The target is the calponin-homology (CH) domain of the Drosophila melanogaster [F-actin]-monooxygenase Mical.

Target sequence: LPQGATLLRWISAQLHSYQFIPELKEASDVFRNGRVLCALINRYRPDLIDYAATKDMSPVECNELSFAVLERELHIDRVMSAKQSLDLTELESRIWLNYLDQICDLFR

Starting antibody Fv, numbered sequentially along each chain: VH: EVQLVQSGAEVKKPGASVKVSCKASGYIFRNYRIHWVRQAPGQGLEWIGGIVIIRDKPIYRRKFQGRVTMTADTSTSTVYMELSSLRSEDTAVYYCARFVLGAFNYWGQGTLVTVSS VL: DVQVTQSPSSLSASVGDRVTITCRSSQSLLSSDGKNLLSWYLHKPGKAPQLLIYEASRRASGVPDRFSGSGSGTDFTLTISSLQPEDFATYYCMQYLNKRATFGQGTKVEIK

Here is the predicted structure of the unmutated complex.
Amino acid sequence: LPQGATLLRWISAQLHSYQFIPELKEASDVFRNGRVLCALINRYRPDLIDYAATKDMSPVECNELSFAVLERELHIDRVMSAKQSLDLTELESRIWLNYLDQICDLFR
Amino acid sequence: EVQLVQSGAEVKKPGASVKVSCKASGYIFRNYRIHWVRQAPGQGLEWIGGIVIIRDKPIYRRKFQGRVTMTADTSTSTVYMELSSLRSEDTAVYYCARFVLGAFNYWGQGTLVTVSS
Amino acid sequence: DVQVTQSPSSLSASVGDRVTITCRSSQSLLSSDGKNLLSWYLHKPGKAPQLLIYEASRRASGVPDRFSGSGSGTDFTLTISSLQPEDFATYYCMQYLNKRATFGQGTKVEIK
Repeated sequence: LPQGATLLRWISAQLHSYQFIPELKEASDVFRNGRVLCALINRYRPDLIDYAATKDMSPVECNELSFAVLERELHIDRVMSAKQSLDLTELESRIWLNYLDQICDLFR
Repeated sequence: EVQLVQSGAEVKKPGASVKVSCKASGYIFRNYRIHWVRQAPGQGLEWIGGIVIIRDKPIYRRKFQGRVTMTADTSTSTVYMELSSLRSEDTAVYYCARFVLGAFNYWGQGTLVTVSS
Repeated sequence: DVQVTQSPSSLSASVGDRVTITCRSSQSLLSSDGKNLLSWYLHKPGKAPQLLIYEASRRASGVPDRFSGSGSGTDFTLTISSLQPEDFATYYCMQYLNKRATFGQGTKVEIK
């Protein structure tokens, strides 16, 4: 399987009961609306992110929240700005793939 | 409910090392970070460092870099802090504390480490 | 490292007094997610510190409502609205902005 496909399927499976989660066909789908990482963190650590509160937040705001929480609380170093996360063509795929892999490993 | 229980007091000579344990109970150990804070006589609280247990990844205050090692044993739900090359100014009460949302919400009872010639 | 400085270093007060303690940070503690990364602790000799306030203004579980925190950015205040006998202690602020914590020097609140 291509690198990343297994991660996307795993993430989708974890979030099957969450509202407003897009179909995850490619890595950009994880970041595009900003709610996927917020939901994933909420699923395993509801004390860190209130998912309901994200409904009024922009994609940039959601990704900034999730990136800050991951770095501050879970020691996963930030690798991109929230703005960069909305256009991954400006970033090497190994960088955001490794970032997602670290996040998923926290919860697997 | 949540408890952090530390090992007993230690008396050490300058140049020695000390290893203090902190046993956690009442929560899912690997999901939270444990940090260490000390207080020398007549002084304020001083942060030493912390460990992200699930990642086995410590971060230390720069002044302690090279002298402190923090480890975790998930099988016993215990964190250890080892401080080497002890000096008299390392005499202090050492606390472990659970980290969440940028703060320390539960603390161990403290361990007095005395360094004397 | 980010530094935090408390004021005053000590104060004398009576039961029932309103007490305010300030904490000033060398850098803004407002993180990119909108949280102010400052907390307040109470510490008595022979006991472990106790968390009072986190994220500048949120009371920790079990902390009486006479304790409140306020402020944003670089300037923060802990207020005890009506001092009780058990509140005579040393109080510390702490920042956690860049993965490393720093405590203020402490404020000792003594009985007058």

All structures and outcomes here are computed predictions, and nothing has been measured.

Problem: Heavy-chain Phe99, in CDR-H3, rests against target Glu73. What does Phe99→Gln do?

Solution: Predicted affinity rises sharply, and the variant becomes the current lead. Gln99 hydrogen-bonds to target Glu73 and the backbone of Arg72, so an amide probably suits this polar spot better than a ring. Elsewhere, heavy-chain Arg30 gains hydrogen bonds to the target backbone at Leu106 and Arg108.

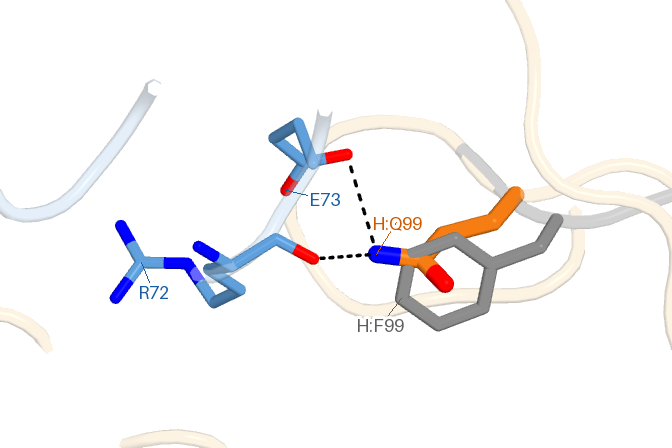
Heavy-chain Phe99→Gln, with the old side chain in gray, the new one in orange, and target Arg72 and Glu73 in blue. Throughout, dashed lines are the polar contacts of just the one model drawn; a bond that most other predictions lack is treated as absent in the text.

Problem: In CDR-H2, heavy-chain Arg55 hydrogen-bonds to target Gln102 and the backbone of His75, while heavy-chain Ile59 leans on that histidine. How does Arg55→Tyr + Ile59→Gln fare?

Solution: It ranks far worse than the current lead. The calculation cannot place this antibody reliably, so its contacts are unknown. Losing the arginine's hydrogen bonds or the isoleucine's nonpolar surface could be responsible.

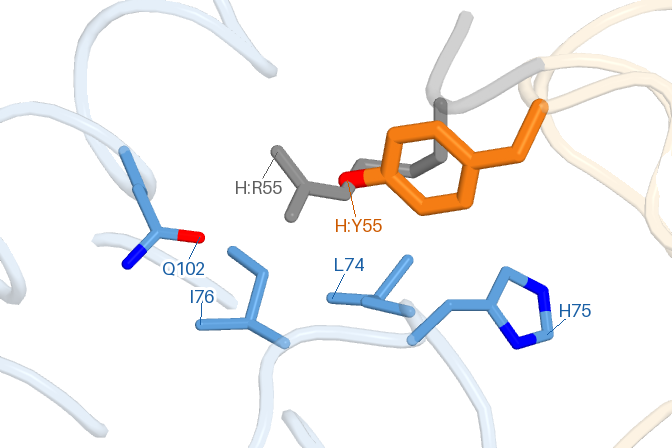
Heavy-chain Arg55→Tyr, with target Leu74, His75, Ile76 and Gln102.

Problem: Heavy-chain Tyr32, in CDR-H1, lies against target Arg45 and hydrogen-bonds to Asp47, which heavy-chain Val100 in CDR-H3 also touches. What comes of Tyr32→Lys + Val100→Lys?

Solution: The pair is strongly disfavored by the calculation, and no dependable binding geometry emerges. Lysine could in principle pair with target Asp47, but lost packing or repulsion from target Arg45 may outweigh that. Neither mutation can be blamed alone.

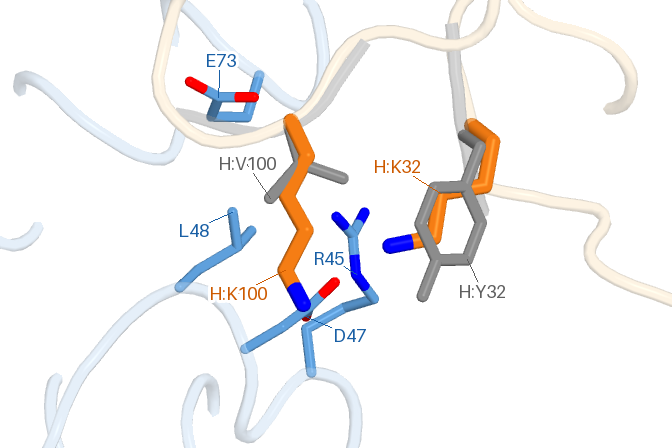
Heavy-chain Tyr32→Lys + Val100→Lys, overlaid on the current lead's pose, with target Arg45, Asp47, Leu48 and Glu73.

Problem: Heavy-chain Leu101, in CDR-H3, meets target Leu48 with its side chain and hydrogen-bonds to target Glu73 through its backbone. What is the effect of Leu101→Arg?

Solution: Predicted affinity falls steeply, and the modelled complex is too uncertain to read. A plausible cause is that a charged group disrupts the hydrophobic contact between the leucines.

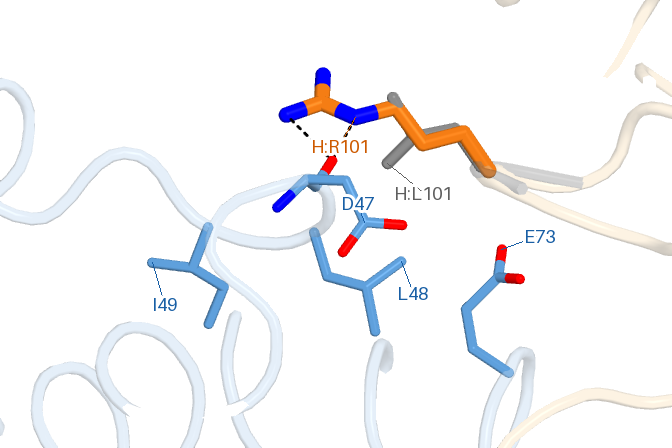
Heavy-chain Leu101→Arg, with target Asp47, Leu48, Ile49 and Glu73.

Problem: Heavy-chain Arg33, in CDR-H1, donates a hydrogen bond to the backbone of target Arg72. Where does Arg33→Ala rank?

Solution: It ranks better and joins the current lead. Ala33 only grazes target Glu73, while target His75 gains contact with light-chain Lys99 and loses it with heavy-chain Lys57. These contacts do not clearly explain the gain. Perhaps accommodating a bulky, charged arginine costs more than its hydrogen bond returns.

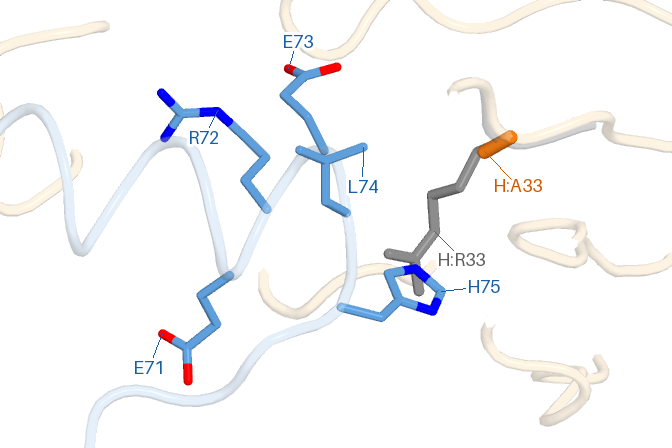
Heavy-chain Arg33→Ala, beside the target stretch from Glu71 to His75.

Problem: Light-chain Ser32, in CDR-L1, sits against target Glu64 and hydrogen-bonds to it and to target Arg78. What does Ser32→Asn change?

Solution: The ranking is about the same, so the current lead keeps serine. Asn32 still touches target Glu64 but drops the hydrogen bonds, which suggests that they contribute little overall.

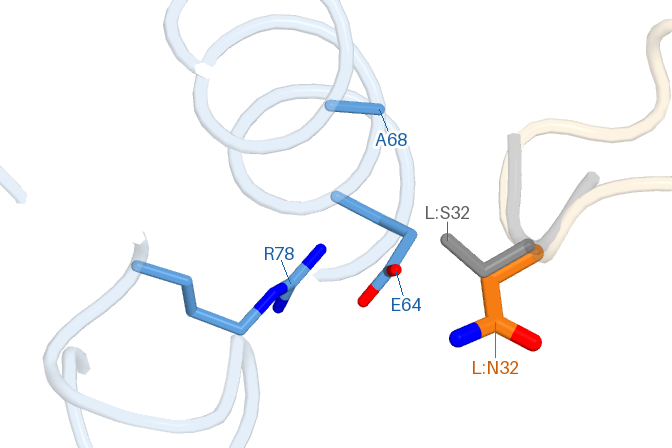
Light-chain Ser32→Asn, with target Glu64, Ala68 and Arg78.

Problem: Heavy-chain Arg55 now lies along target Ile76 while hydrogen-bonding to Gln102 and the His75 backbone. How does the design respond to Arg55→Glu?

Solution: The mutation is computed to be highly unfavorable, leaving no trustworthy picture of the complex. Glutamate is shorter, oppositely charged and unable to donate a hydrogen bond to a backbone carbonyl. Together with the earlier tyrosine trial, this suggests that the site needs arginine's reach and donor groups.

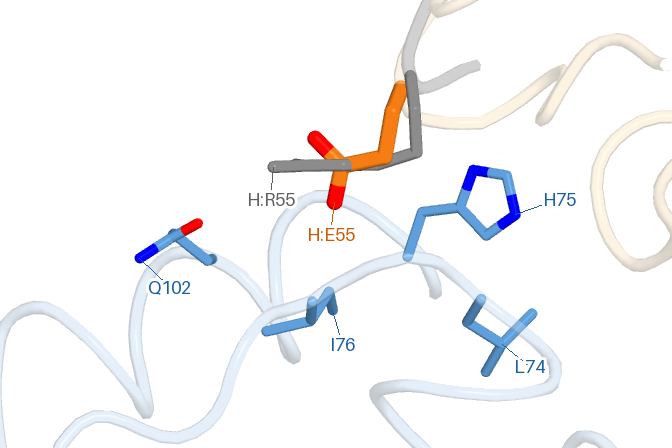
Heavy-chain Arg55→Glu, overlaid on the current lead's pose, with target Leu74, His75, Ile76 and Gln102.

Problem: Heavy-chain Tyr32 touches and hydrogen-bonds to target Arg45 and Asp47, and light-chain Ser32 hydrogen-bonds to target Glu64 and Arg78. What happens with heavy-chain Tyr32→Phe + light-chain Ser32→Asp?

Solution: This variant ranks far worse. The phenylalanine stays against target Arg45 but has no hydroxyl for hydrogen bonding. The aspartate forms a salt bridge with target Arg78, yet also brings negative charge close to target Glu64. The missing hydroxyl, the repulsion or both could explain the drop.

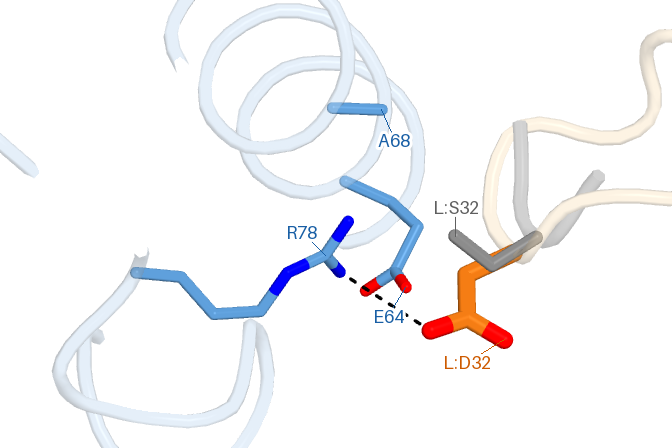
Light-chain Ser32→Asp, with target Glu64, Ala68 and Arg78.

Problem: Light-chain Lys99, in CDR-L3, runs along target Glu71 and His75 and forms a salt bridge with Asp77. What follows from Lys99→Gly?

Solution: Predicted affinity falls a long way. Gly99 makes no lasting contact with the target, and heavy-chain Val52 loses its contact with target Leu74. Removing both the charge and the packing surface is the likely cause, and glycine may also loosen the loop.

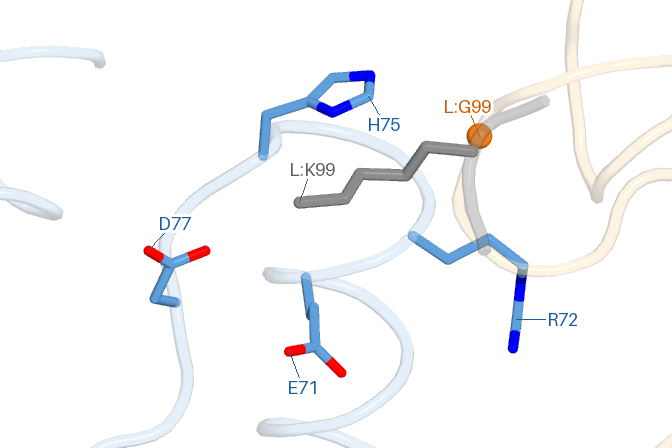
Light-chain Lys99→Gly, with target Glu71, Arg72, His75 and Asp77.

Problem: Heavy-chain Gly102, in CDR-H3, hydrogen-bonds through its backbone to target Glu73, and light-chain Ser31, in CDR-L1, just brushes target Arg72. How does heavy-chain Gly102→Ala + light-chain Ser31→Ala compare?

Solution: The pair is favored by the calculation, and both mutations enter the current lead. Ala102 keeps the backbone hydrogen bond and adds packing against target Arg72, while Ala31 stays as peripheral as the serine. The added heavy-chain methyl may fill a small gap, although no trial tests either mutation alone.

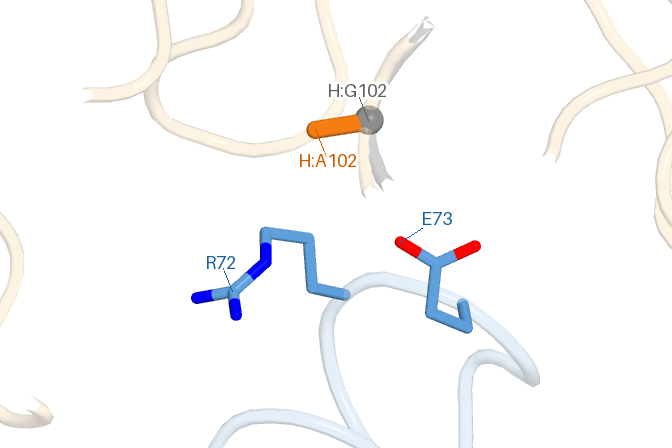
Heavy-chain Gly102→Ala, with target Arg72 and Glu73.

Problem: Heavy-chain Gln99 nestles against target Glu73, hydrogen-bonding to it and to the Arg72 backbone. What does Gln99→Phe, a return to the starting residue, do in this background?

Solution: It ranks worse, so glutamine stays. The ring touches target Glu73 without hydrogen bonding, heavy-chain Ala102 loses its packing against target Arg72, and light-chain Lys35 comes near that arginine's like charge. As in the first trial, the position appears to reward a polar partner for the target.

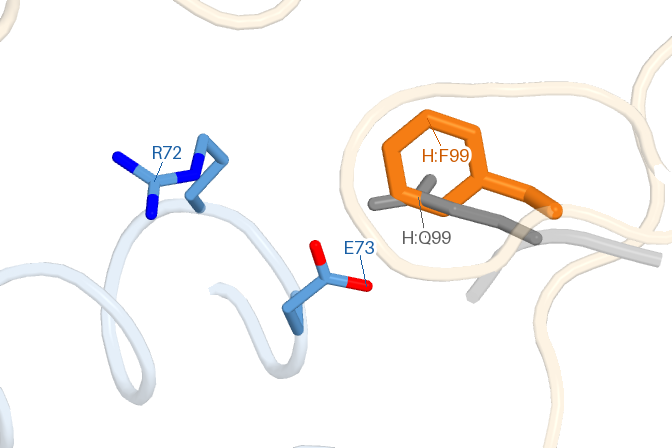
Heavy-chain Gln99→Phe, with target Arg72 and Glu73.

Problem: Light-chain Lys99 still contacts target Glu71 and His75 and pairs with Asp77. What is the result of Lys99→Arg?

Solution: Predicted affinity is essentially unchanged, and lysine is retained. Arg99 preserves the salt bridge to target Asp77 and the contact with His75, and hydrogen-bonds to the Glu71 backbone. Either long, positive side chain seems to serve.

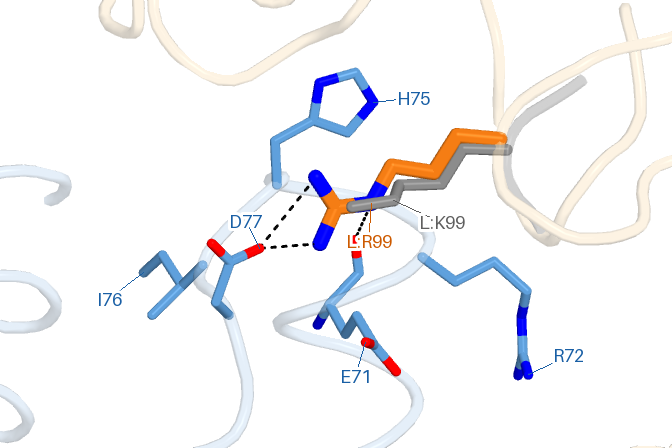
Light-chain Lys99→Arg, with target Glu71, Arg72, His75, Ile76 and Asp77.

Problem: Heavy-chain Pro58, in CDR-H2, has no consistent target contact, whereas light-chain Lys99 meets target Glu71, His75 and Asp77. Where does heavy-chain Pro58→Arg + light-chain Lys99→Arg land?

Solution: It ranks about level with the current lead, and neither mutation is kept. Light-chain Arg99 again pairs with target Asp77. Heavy-chain Arg58 finds no stable partner on the target, which probably explains why adding it matters so little.

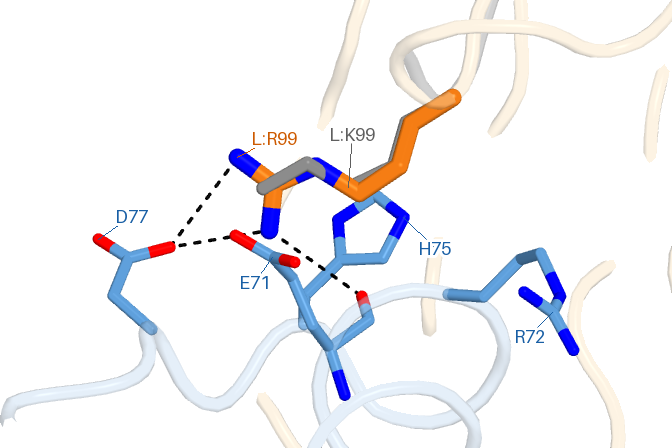
Light-chain Lys99→Arg, with target Glu71, Arg72, His75 and Asp77.

Problem: Heavy-chain Asn31, in CDR-H1, hydrogen-bonds through its backbone to target Arg45, and light-chain Lys99 bridges to target Asp77. What about heavy-chain Asn31→Asp + light-chain Lys99→Gly?

Solution: The combination is strongly disfavored by the calculation. Asp31 keeps the backbone bond, but Gly99 disengages, and heavy-chain Val52, Arg55 and Ile59 lose contacts with target Leu74, Gln102 and His75, respectively. The glycine could account for the drop, given its earlier result alone, so the aspartate's effect remains unclear.

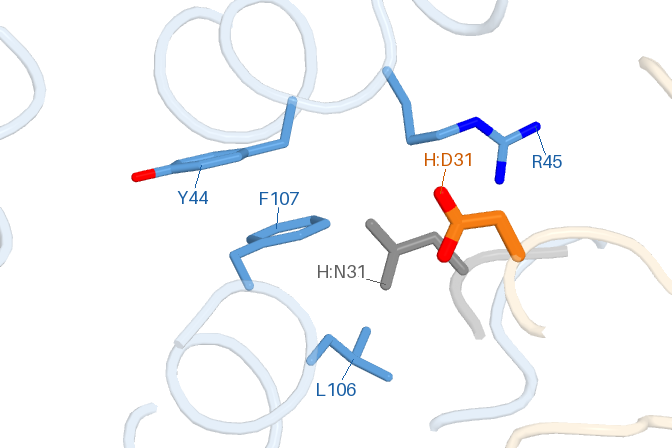
Heavy-chain Asn31→Asp, with target Tyr44, Arg45, Leu106 and Phe107.

Problem: Light-chain Lys99 offers both packing, against target Glu71 and His75, and charge, toward target Asp77. How does Lys99→Tyr perform?

Solution: It is computed to be unfavorable and is set aside. Tyr99 keeps the packing but lacks the salt bridge, and light-chain Ser32 and Asp33 lose packing against target Glu64 and Leu65. With arginine tolerated and glycine very costly, positive charge appears to supply something that bulk alone cannot.

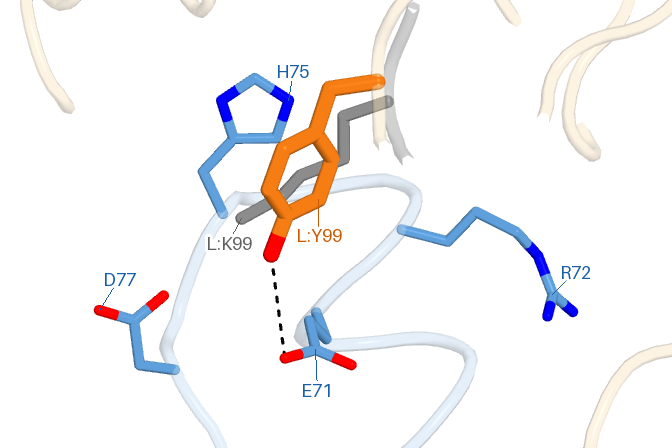
Light-chain Lys99→Tyr, with target Glu71, Arg72, His75 and Asp77.

The best design of the series carries heavy-chain Arg33→Ala + Phe99→Gln + Gly102→Ala and light-chain Ser31→Ala. It ranks far better than the start, and its interface is predicted with confidence.

Final sequence: VH: EVQLVQSGAEVKKPGASVKVSCKASGYIFRNYAIHWVRQAPGQGLEWIGGIVIIRDKPIYRRKFQGRVTMTADTSTSTVYMELSSLRSEDTAVYYCARQVLAAFNYWGQGTLVTVSS VL: DVQVTQSPSSLSASVGDRVTITCRSSQSLLASDGKNLLSWYLHKPGKAPQLLIYEASRRASGVPDRFSGSGSGTDFTLTISSLQPEDFATYYCMQYLNKRATFGQGTKVEIK

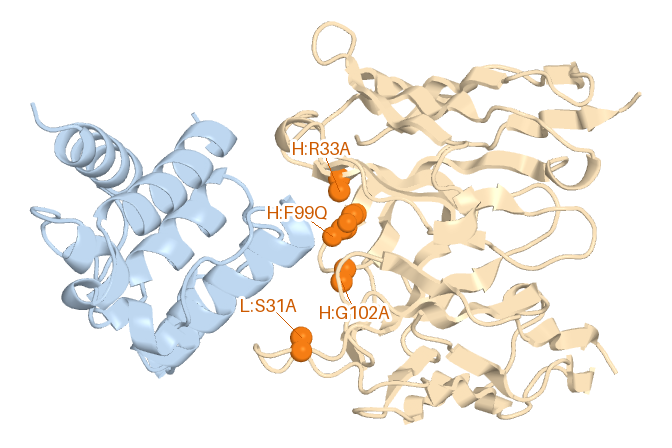
The final complex, with the target in pale blue, the antibody in pale orange, and side chains that differ from the start as orange spheres.

The predictions favor a binder that fits closely around target Arg72 and Glu73. In the heavy chain, that means a hydrogen-bonding glutamine at 99, a hydrophobic leucine at 101 facing target Leu48, and alanine over arginine at 33. Heavy-chain Ala102 is favored at least alongside light-chain Ala31. Light-chain Asp33, Leu37 and Tyr96 also surround target Arg72, though no trial varies them.

Around this center, the calculation prefers lysine or arginine at light-chain 99 for target Asp77, and arginine at heavy-chain 55 for target Gln102 and the His75 backbone. Heavy-chain Tyr32 also looks worth keeping against target Arg45 and Asp47, although that evidence comes only from paired mutations.

The predictions argue against phenylalanine at heavy-chain 99, arginine at heavy-chain 101, glutamate at heavy-chain 55, and losing the charge at light-chain 99. More tentatively, they discourage lysines at heavy-chain 32 and 100 together, and an acidic side chain beside target Glu64.